Interviewer: The target is a MarR family DNA-binding transcriptional regulator from Negativicutes: MNKHRQLVEKIIKFGNAYAHIYNKQMNYHADIDFSAAQIQVMEYVLENEDQNMSEIAKRLGITRSAFSKNVTKLMNKGLLEKFHCNNNQKQFFLKITPRGEMVYKEYSKFIFEKIFKEMFALIDQIPQQHEVTMAKMLDVFAEKIILFENEENKRT

The starting minibinder is: MSTEELREQERRIIQGIEWAMRRSRVAYNEGKISERSFRKAMLFLAFAIQIVIFYFSRRRREEEEEEQ

Co-folded model of the target and the binder:
Amino acid sequence: MNKHRQLVEKIIKFGNAYAHIYNKQMNYHADIDFSAAQIQVMEYVLENEDQNMSEIAKRLGITRSAFSKNVTKLMNKGLLEKFHCNNNQKQFFLKITPRGEMVYKEYSKFIFEKIFKEMFALIDQIPQQHEVTMAKMLDVFAEKIILFENEENKRT
Amino acid sequence: MSTEELREQERRIIQGIEWAMRRSRVAYNEGKISERSFRKAMLFLAFAIQIVIFYFSRRRREEEEEEQ
């Protein structure tokens, strides 16, 4: 019981640490301050260059107002550009600038060296047999939930 | 804490775990970690998400019972 509570507390502490810096302007060794929220916008744009602003905001799960505010800040920093890609004046698309790509690469390098390198070293200490068991636990969990939902749907 | 506040807290915690998952994929795609290290990281983080969902589901049910 107590060691299970301790594990939950550690996971929550990690998540809260990220939440605390999400909107905080920070320097990631790139001569420009920006927030984790702004980096997340850049990441989603890089992975979804064929999607308009509304589609990307939906993928992020934030309001269009919050998304637009971060886009404007990134454009003012010279990291993003906004375009029309067709005759429909209501659809805007986004592209990362060459400076934006360089800044994102410096962020990625910094975060790996500062945070994730040690995490991966610890992850590598997990024996392979535990990896198999963890994967099976997730499969069984999903299967039990699906079966329970199917049985409840039949009761009507 | 209200059930709405609990849902917001849950979402923010999961967002941090998802950030770690994205960084793991980037590290793998950049050749900085092996496929095995990537699989282990993703399994651990997926399991962490399930623990968070369970914890907050229980907390919200307890809060609803106290409000009645």
């Amino acid at each position: 019981m107590n060691k299970h509570r301790q594990l939950v507390e550690k996971i929550i502490k990690f998540g809260n640490a990220y939440a605390h810096i999400y909107n905080k302007q920070m320097n990631y060794h790139a001569d420009i301050d920006f927030s984790a929220a702004q980096i997340q916008v850049m990441e989603y744009v890089l992975e979804n260059e064929d999607q308009n602003m509304s589609e990307i905001a939906k993928r992020l799960g934030i309001t269009r107002s919050a998304f637009s505010k971060n886009v404007t800040k990134l454009m003012n920093k010279g990291l993003l550009e906004k375009f029309h890609c067709n005759n429909n004046q209501k659809q805007f698309f986004l592209k990362i600038t060459p400076r934006g790509e360089m800044v994102y690469k410096e962020y990625s390098k910094f975060i790996f060296e500062k945070i994730f390198k040690e995490m991966f070293a610890l992850i590598d200490q997990i024996p392979q047999q535990h990896e198999v068991t963890m994967a099976k636990m997730l499969d069984v969990f999903a299967e039990k939930i699906i079966l329970f939902e199917n049985e409840e749907n039949k009761r009507t | 804490m209200s059930t709405e506040e609990l849902r917001e807290q849950e979402r923010r915690i999961i967002q941090g775990i998802e950030w770690a998952m994205r960084r793991s994929r980037v590290a793998y795609n950049e050749g900085k970690i092996s496929e095995r290290s990537f699989r282990k990281a993703m399994l651990f983080l997926a399991f962490a998400i399930q623990i968070v969902i369970f914890y907050f589901s229980r907390r919200r049910r307890e809060e609803e019972e106290e409000e009645q």

Designer: Every structure and outcome here is a computed prediction, not a measurement.

Interviewer: Is the binder mutant Lys40Val/Ala46Glu better, worse or a tie?

Designer: Better, by prediction, so both substitutions carry forward. In the binder's second helix, Val40 keeps the lysine's packing against target Ile123 and Glu131, while binder Arg36 takes over its hydrogen bond to the backbone of target Ile126. Position 46 only grazes target Leu138 either way. Neither substitution can be credited alone.

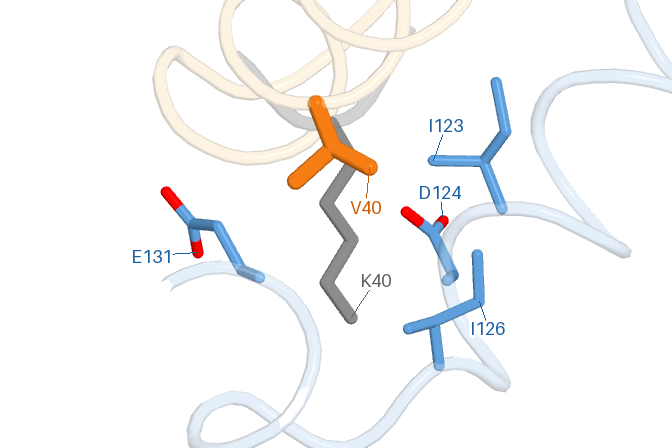
Lys40Val, with the old side chain gray, the new one orange, and target Ile123, Asp124, Ile126 and Glu131 blue. Here and below, any dashes link polar atoms that lie close in one sampled model; some don't hold up in repeat predictions, and the text doesn't count them.

Interviewer: True or false: adding Ala20Trp/Phe47Lys boosts affinity.

Designer: False; predicted affinity goes down. Trp20, in the binder's first helix, keeps the alanine's contacts with target Phe14 and Phe116 and adds Met119. Lys47 stays against target Leu138 but loses Met137. A charge may suit that hydrophobic patch poorly, or the bulky tryptophan may disturb its neighbors.

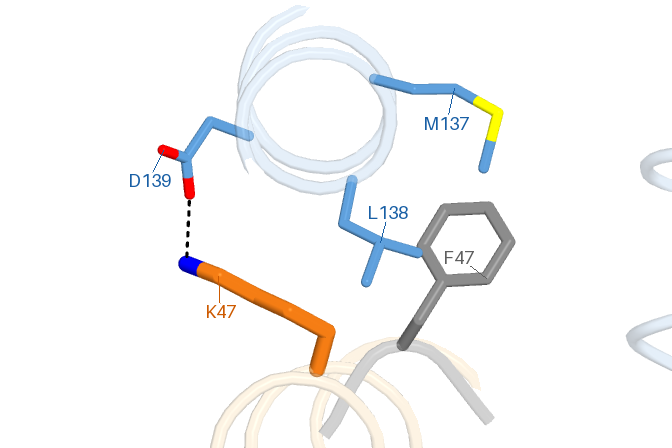
Phe47Lys beside target Met137, Leu138 and Asp139.

Interviewer: Which way does Ala20Gln/Phe47Arg shift affinity?

Designer: Sharply downward in the prediction, with no reliable placement of the binder. Ala20 rests on target Phe14 and Phe116, and Phe47 on target Met137 and Leu138, so the likely cost is burying polar groups against nonpolar surfaces.

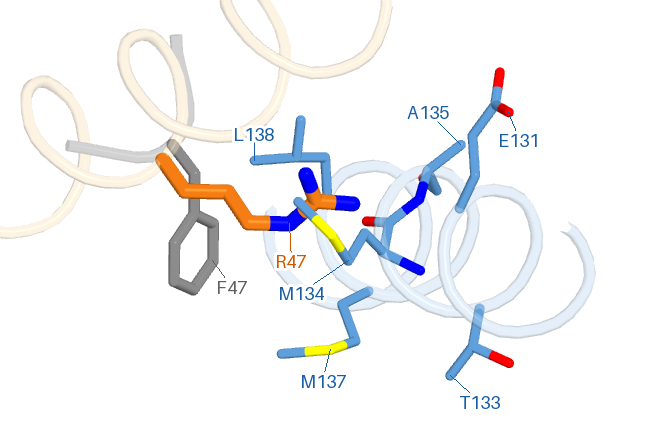
Phe47Arg laid onto the earlier design's pose, near target Met134, Met137 and Leu138.

Interviewer: Is Gln9Ile/Leu43Glu neutral for binding?

Designer: No, it is predicted to be very detrimental, leaving the binding arrangement uncertain. Binder Gln9 only brushes target Ile12 and Asn16, whereas Leu43 lies against target Glu131 and Ala135. A glutamate there plausibly sacrifices packing and brings like charges together.

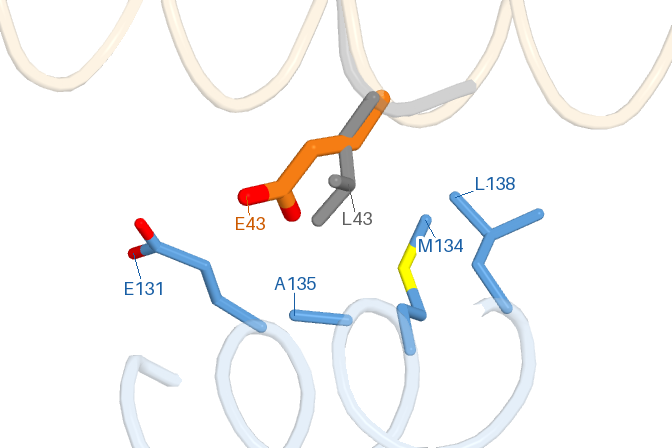
Leu43Glu laid onto the earlier pose, near target Glu131, Met134, Ala135 and Leu138.

Interviewer: Does Arg22Gln/Arg36Gln reduce the binder's hold?

Designer: Yes, the predicted hold is greatly reduced, and no convincing complex emerges. Arg22 forms salt bridges with target Glu43 and Glu47 and a hydrogen bond with Tyr44. Arg36 pairs with target Glu131 and bonds to the Ile126 backbone. Glutamine cannot form salt bridges, but which loss matters is unclear.

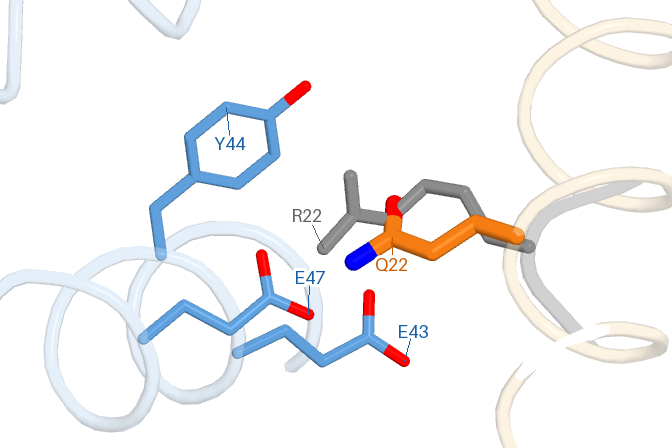
Arg22Gln laid onto the earlier pose, near target Glu43, Tyr44 and Glu47.

Interviewer: How would you tag Lys32Arg/Ala48Leu: better, worse or tie?

Designer: A predicted tie, so neither is kept. In the binder's loop, Arg32 retains the lysine's contact with target Phe112 and also reaches Lys109. Leu48 meets target Ile11 just as alanine does. The extra bulk brings no evident benefit.

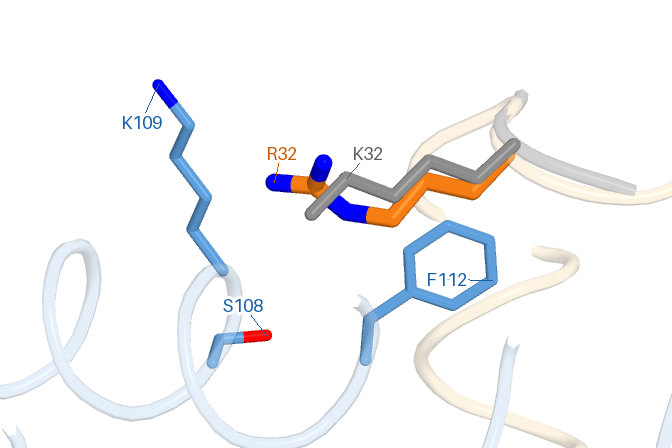
Lys32Arg beside target Ser108, Lys109 and Phe112.

Interviewer: True or false: Trp19Phe/Tyr55Asp raises affinity.

Designer: False; computed affinity falls steeply, with no dependable pose. Binder Trp19 sits among target Phe14, Tyr18, Ile111 and Phe116 and hydrogen-bonds to Tyr107. Phenylalanine is smaller and lacks that donor. Meanwhile, aspartate replaces a ring lying on target Val8 and Ile12, so either substitution could be responsible.

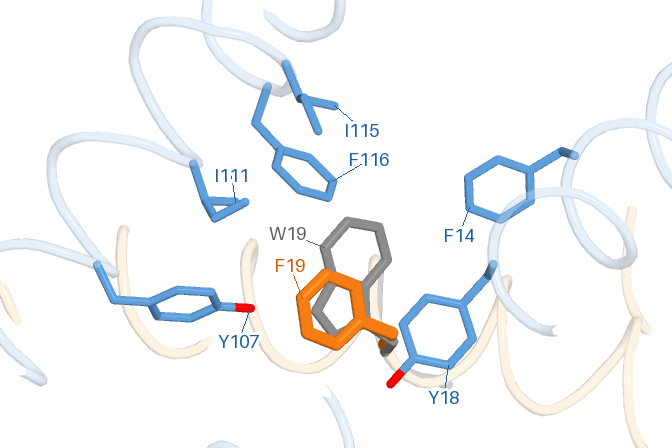
Trp19Phe laid onto the earlier pose, among target Phe14, Tyr18, Tyr107, Ile111 and Phe116.

Interviewer: In which direction does Arg22Lys/Arg36Glu move affinity?

Designer: Far downward, by prediction, and the binder cannot be placed with confidence. Lys22 preserves the positive charge facing target Glu43 and Glu47, but Glu36 reverses the charge facing target Glu131. Repulsion there is a reasonable suspect, though it is not isolated.

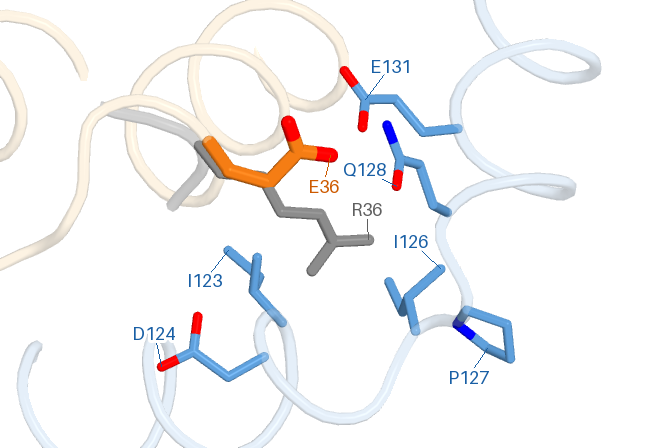
Arg36Glu laid onto the earlier pose, near target Asp124, Ile126, Gln128 and Glu131.

Interviewer: Is Arg22Ser/Lys32Arg a neutral change?

Designer: No, it is predicted to be beneficial, and this becomes the best design so far. Ser22 trades the arginine's salt bridges for a hydrogen bond to target Glu43, while position 32 stays on target Phe112. Packing shifts along the first helix, with binder Trp19 gaining target Ile21 and losing Phe14. These contacts do not clearly explain the gain, but the salt bridges at 22 appear dispensable.

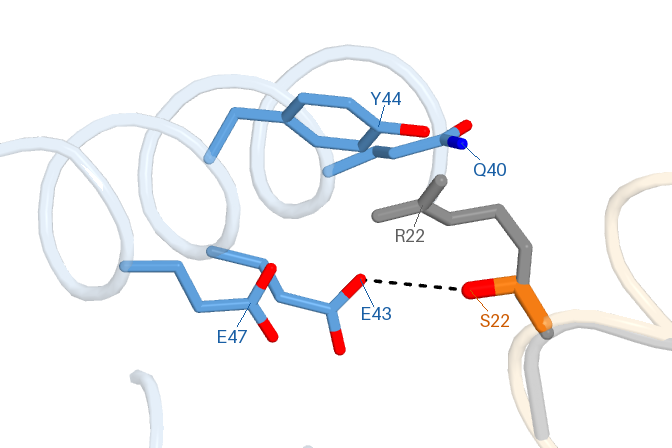
Arg22Ser beside target Gln40, Glu43, Tyr44 and Glu47.

Interviewer: On this new background, does Trp19Phe/Tyr55Asp loosen the hold?

Designer: Yes, the modelled hold is again far weaker, with no trustworthy pose. In the best design so far, Trp19 touches target Tyr18, Ile21, Tyr22, Ala36, Ile111 and Phe116. A smaller ring may underfill that pocket, although the loss of binder Tyr55 still clouds the comparison.

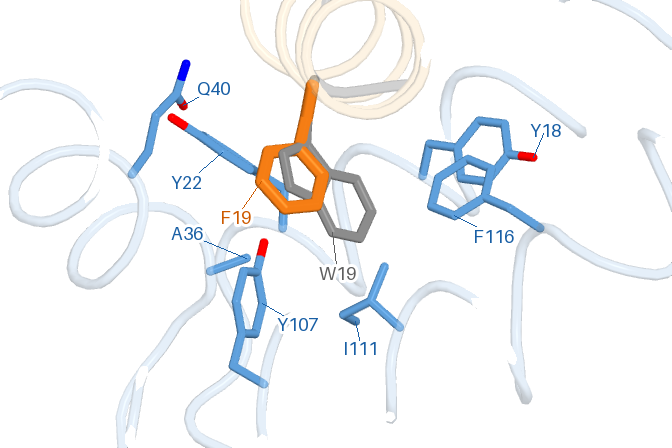
Trp19Phe laid onto the earlier pose, among target Tyr18, Tyr22, Ala36, Ile111 and Phe116.

Interviewer: Better, worse or tie for Ala20Asp/Glu46Gln?

Designer: Far worse in the prediction, which settles on no clear complex. Binder Ala20 sits against target Tyr18 and Phe116, where burying a carboxylate is probably costly. Glu46Gln, beside target Leu138, seems chemically milder, but its share is unknown.

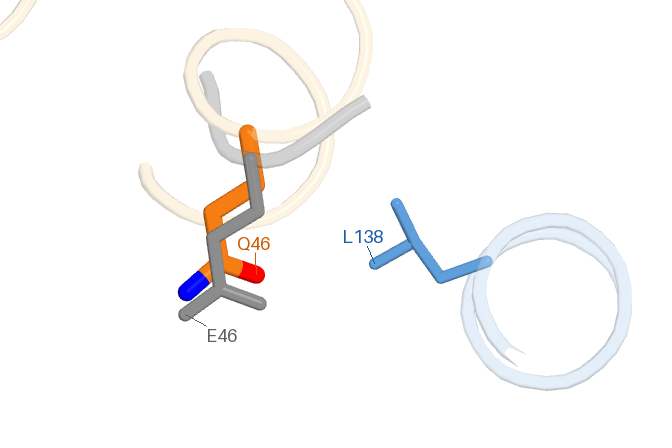
Glu46Gln laid onto the earlier pose, beside target Leu138.

Interviewer: True or false: Arg32Lys/Phe54Arg improves affinity.

Designer: False; predicted affinity stays about level, and neither is kept. Either basic residue at 32 leans on target Phe112. Position 54 exchanges target Phe141 for Ile145, while binder Phe47 picks up target Phe141, perhaps compensating.

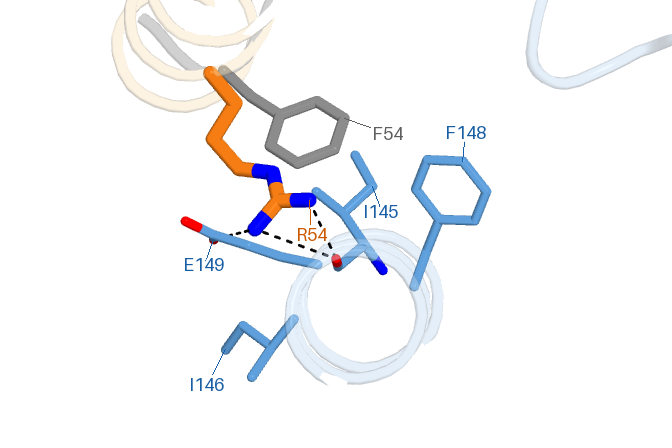
Phe54Arg, with the old binder laid onto the new pose, near target Ile145, Ile146, Phe148 and Glu149.

Interviewer: Where does Glu30Asp/Arg36Lys send affinity?

Designer: Downward; affinity is expected to drop. The shorter Asp30 loses a faint contact with target Ser108. Lys36 keeps the hydrogen bonds to the backbone of target Asp124 and Ile126, but touches Glu131 without the salt bridge. Arginine's reach and shape may therefore matter beyond its charge.

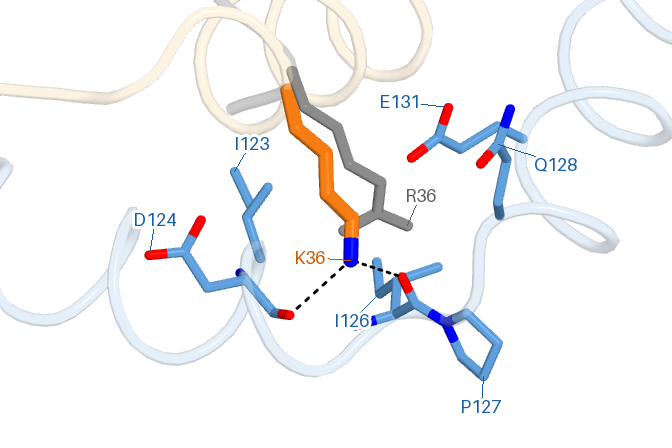
Arg36Lys beside target Asp124, Ile126 and Glu131.

Interviewer: Is Arg23His/Tyr55Asp neutral as far as binding goes?

Designer: No, it is computed to be strongly detrimental. His23 still lies against target Tyr107 and Phe116, but the arginine's salt bridge to target Glu43 becomes a hydrogen bond, and its bond to Ser108 disappears. Asp55 keeps target Val8 and loses Ile12. A shorter, mostly uncharged histidine may be a poor partner for the target's acid.

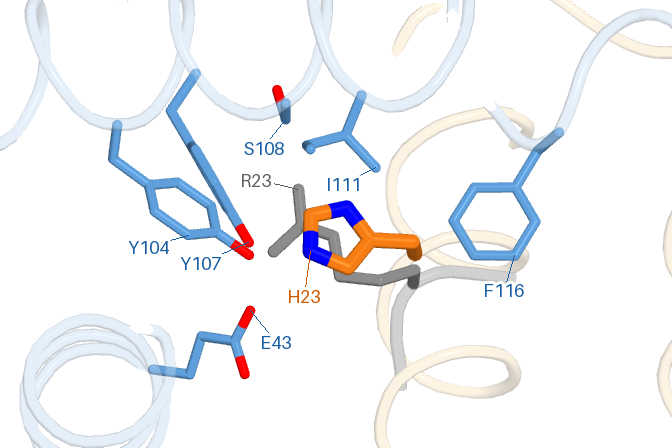
Arg23His among target Glu43, Tyr107, Ser108, Ile111 and Phe116.

Interviewer: Does Gln15Asn/Leu43Glu weaken the grip on the target?

Designer: Yes, the predicted grip weakens. Asn15 loses the glutamine's contact with target Tyr22. Leu43 nestles against target Glu131, Met134, Ala135 and Leu138, whereas glutamate only skims the last two. Both mutants containing Leu43Glu fare poorly, suggesting a preference for a hydrophobic side chain.

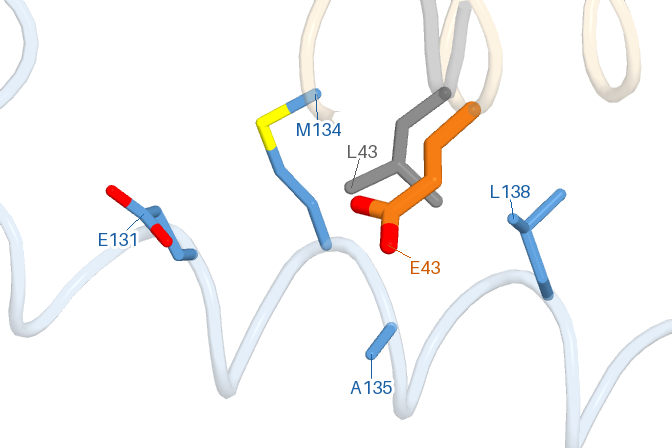
Leu43Glu beside target Glu131, Met134, Ala135 and Leu138.

Interviewer: Does Gln15Asn/Ile17Glu come out better, worse or tied?

Designer: Worse, by prediction. This time Asn15 retains target Tyr22, and Glu17 keeps the isoleucine's contact with target Gly15 while adding Phe14. Those contacts do not explain the drop, though placing a charge against a nonpolar surface might.

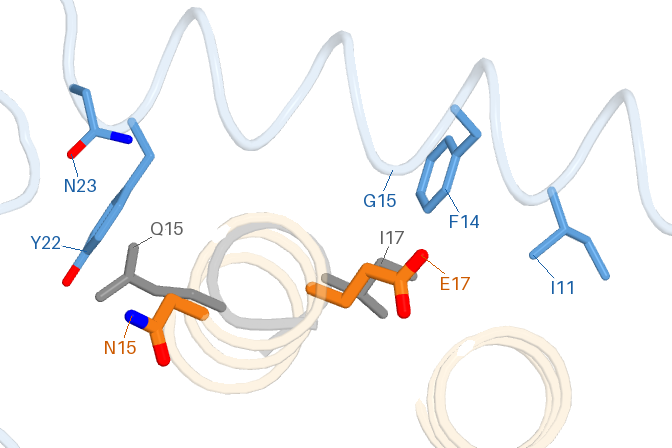
Ile17Glu and Gln15Asn near target Phe14, Gly15, Tyr22 and Asn23.

Interviewer: True or false: Arg12Gln/Glu30Asn increases affinity.

Designer: False; modelled affinity goes down. Arg12 rests on target Ala19, which glutamine scarcely reaches, and position 30 only grazes target Ser108 either way. Binder Arg23 also loses target Tyr107. Reduced packing may contribute, but other contacts form, so the cause is uncertain.

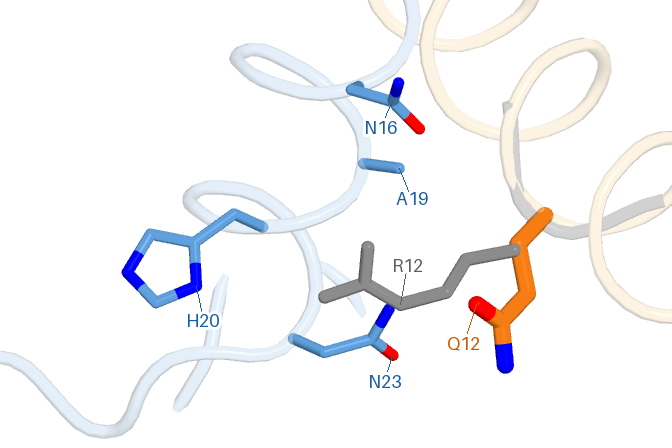
Arg12Gln beside target Asn16, Ala19, His20 and Asn23.

Interviewer: Which way does Val26Ile/Tyr55Asp shift affinity?

Designer: Upward; affinity is predicted to rise, and both are kept. The larger Ile26 settles against target Glu43, which valine only brushes. Asp55 keeps target Val8 and gives up Ile12, which binder Phe56 takes over. Neither earns sole credit, but Asp55 is tolerated here, pointing suspicion at Trp19Phe and Arg23His in the earlier losses. Binder Trp19 also loses its hydrogen bond to target Tyr107, so its size may matter more than that bond.

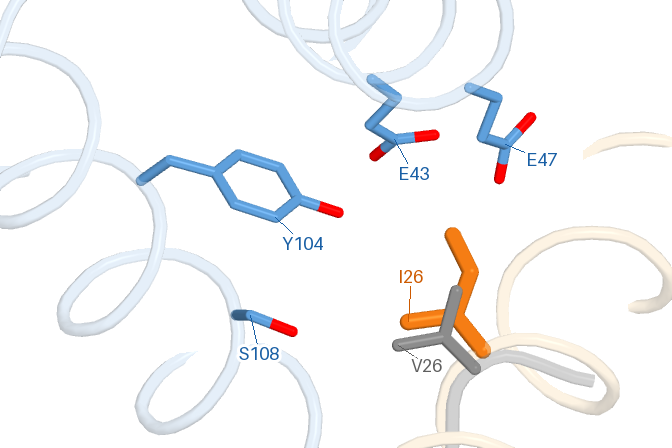
Val26Ile beside target Glu43, Glu47, Tyr104 and Ser108.

Interviewer: Which design is best overall?

Designer: The one carrying Arg22Ser/Val26Ile/Lys32Arg/Lys40Val/Ala46Glu/Tyr55Asp. It is predicted to bind far better than the start, with a confidently modelled interface. Its sequence is: MSTEELREQERRIIQGIEWAMSRSRIAYNEGRISERSFRVAMLFLEFAIQIVIFDFSRRRREEEEEEQ

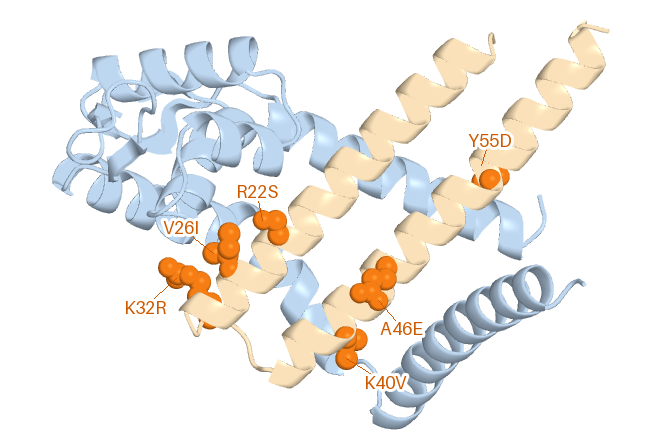
The final complex, with the target pale blue, the binder pale orange and side chains that differ from the start as orange spheres.

Interviewer: What does this target want from a binder?

Designer: The predictions favor a hydrophobic core with arginines meeting particular target acids, though paired substitutions make each positional preference an inference. On the binder's first helix, that means a large tryptophan at 19 in the pocket around target Tyr18, Ile111 and Phe116, a small nonpolar residue at 20, and isoleucine at 17 against target Phe14. On the second, it means leucine at 43 and phenylalanine at 47 covering target Met134, Met137 and Leu138.

Arginine is favored at 23, facing target Glu43, and at 36, facing target Glu131 and the Ile126 backbone. Elsewhere the binder has more freedom: 32 accepts lysine or arginine, and serine at 22, isoleucine at 26, valine at 40, glutamate at 46 and aspartate at 55 all appear in improved designs. The predictions argue against charged residues at binder positions 17, 20, 43 and 47, a smaller ring at 19, and replacing Arg23 or Arg36, even with another basic residue.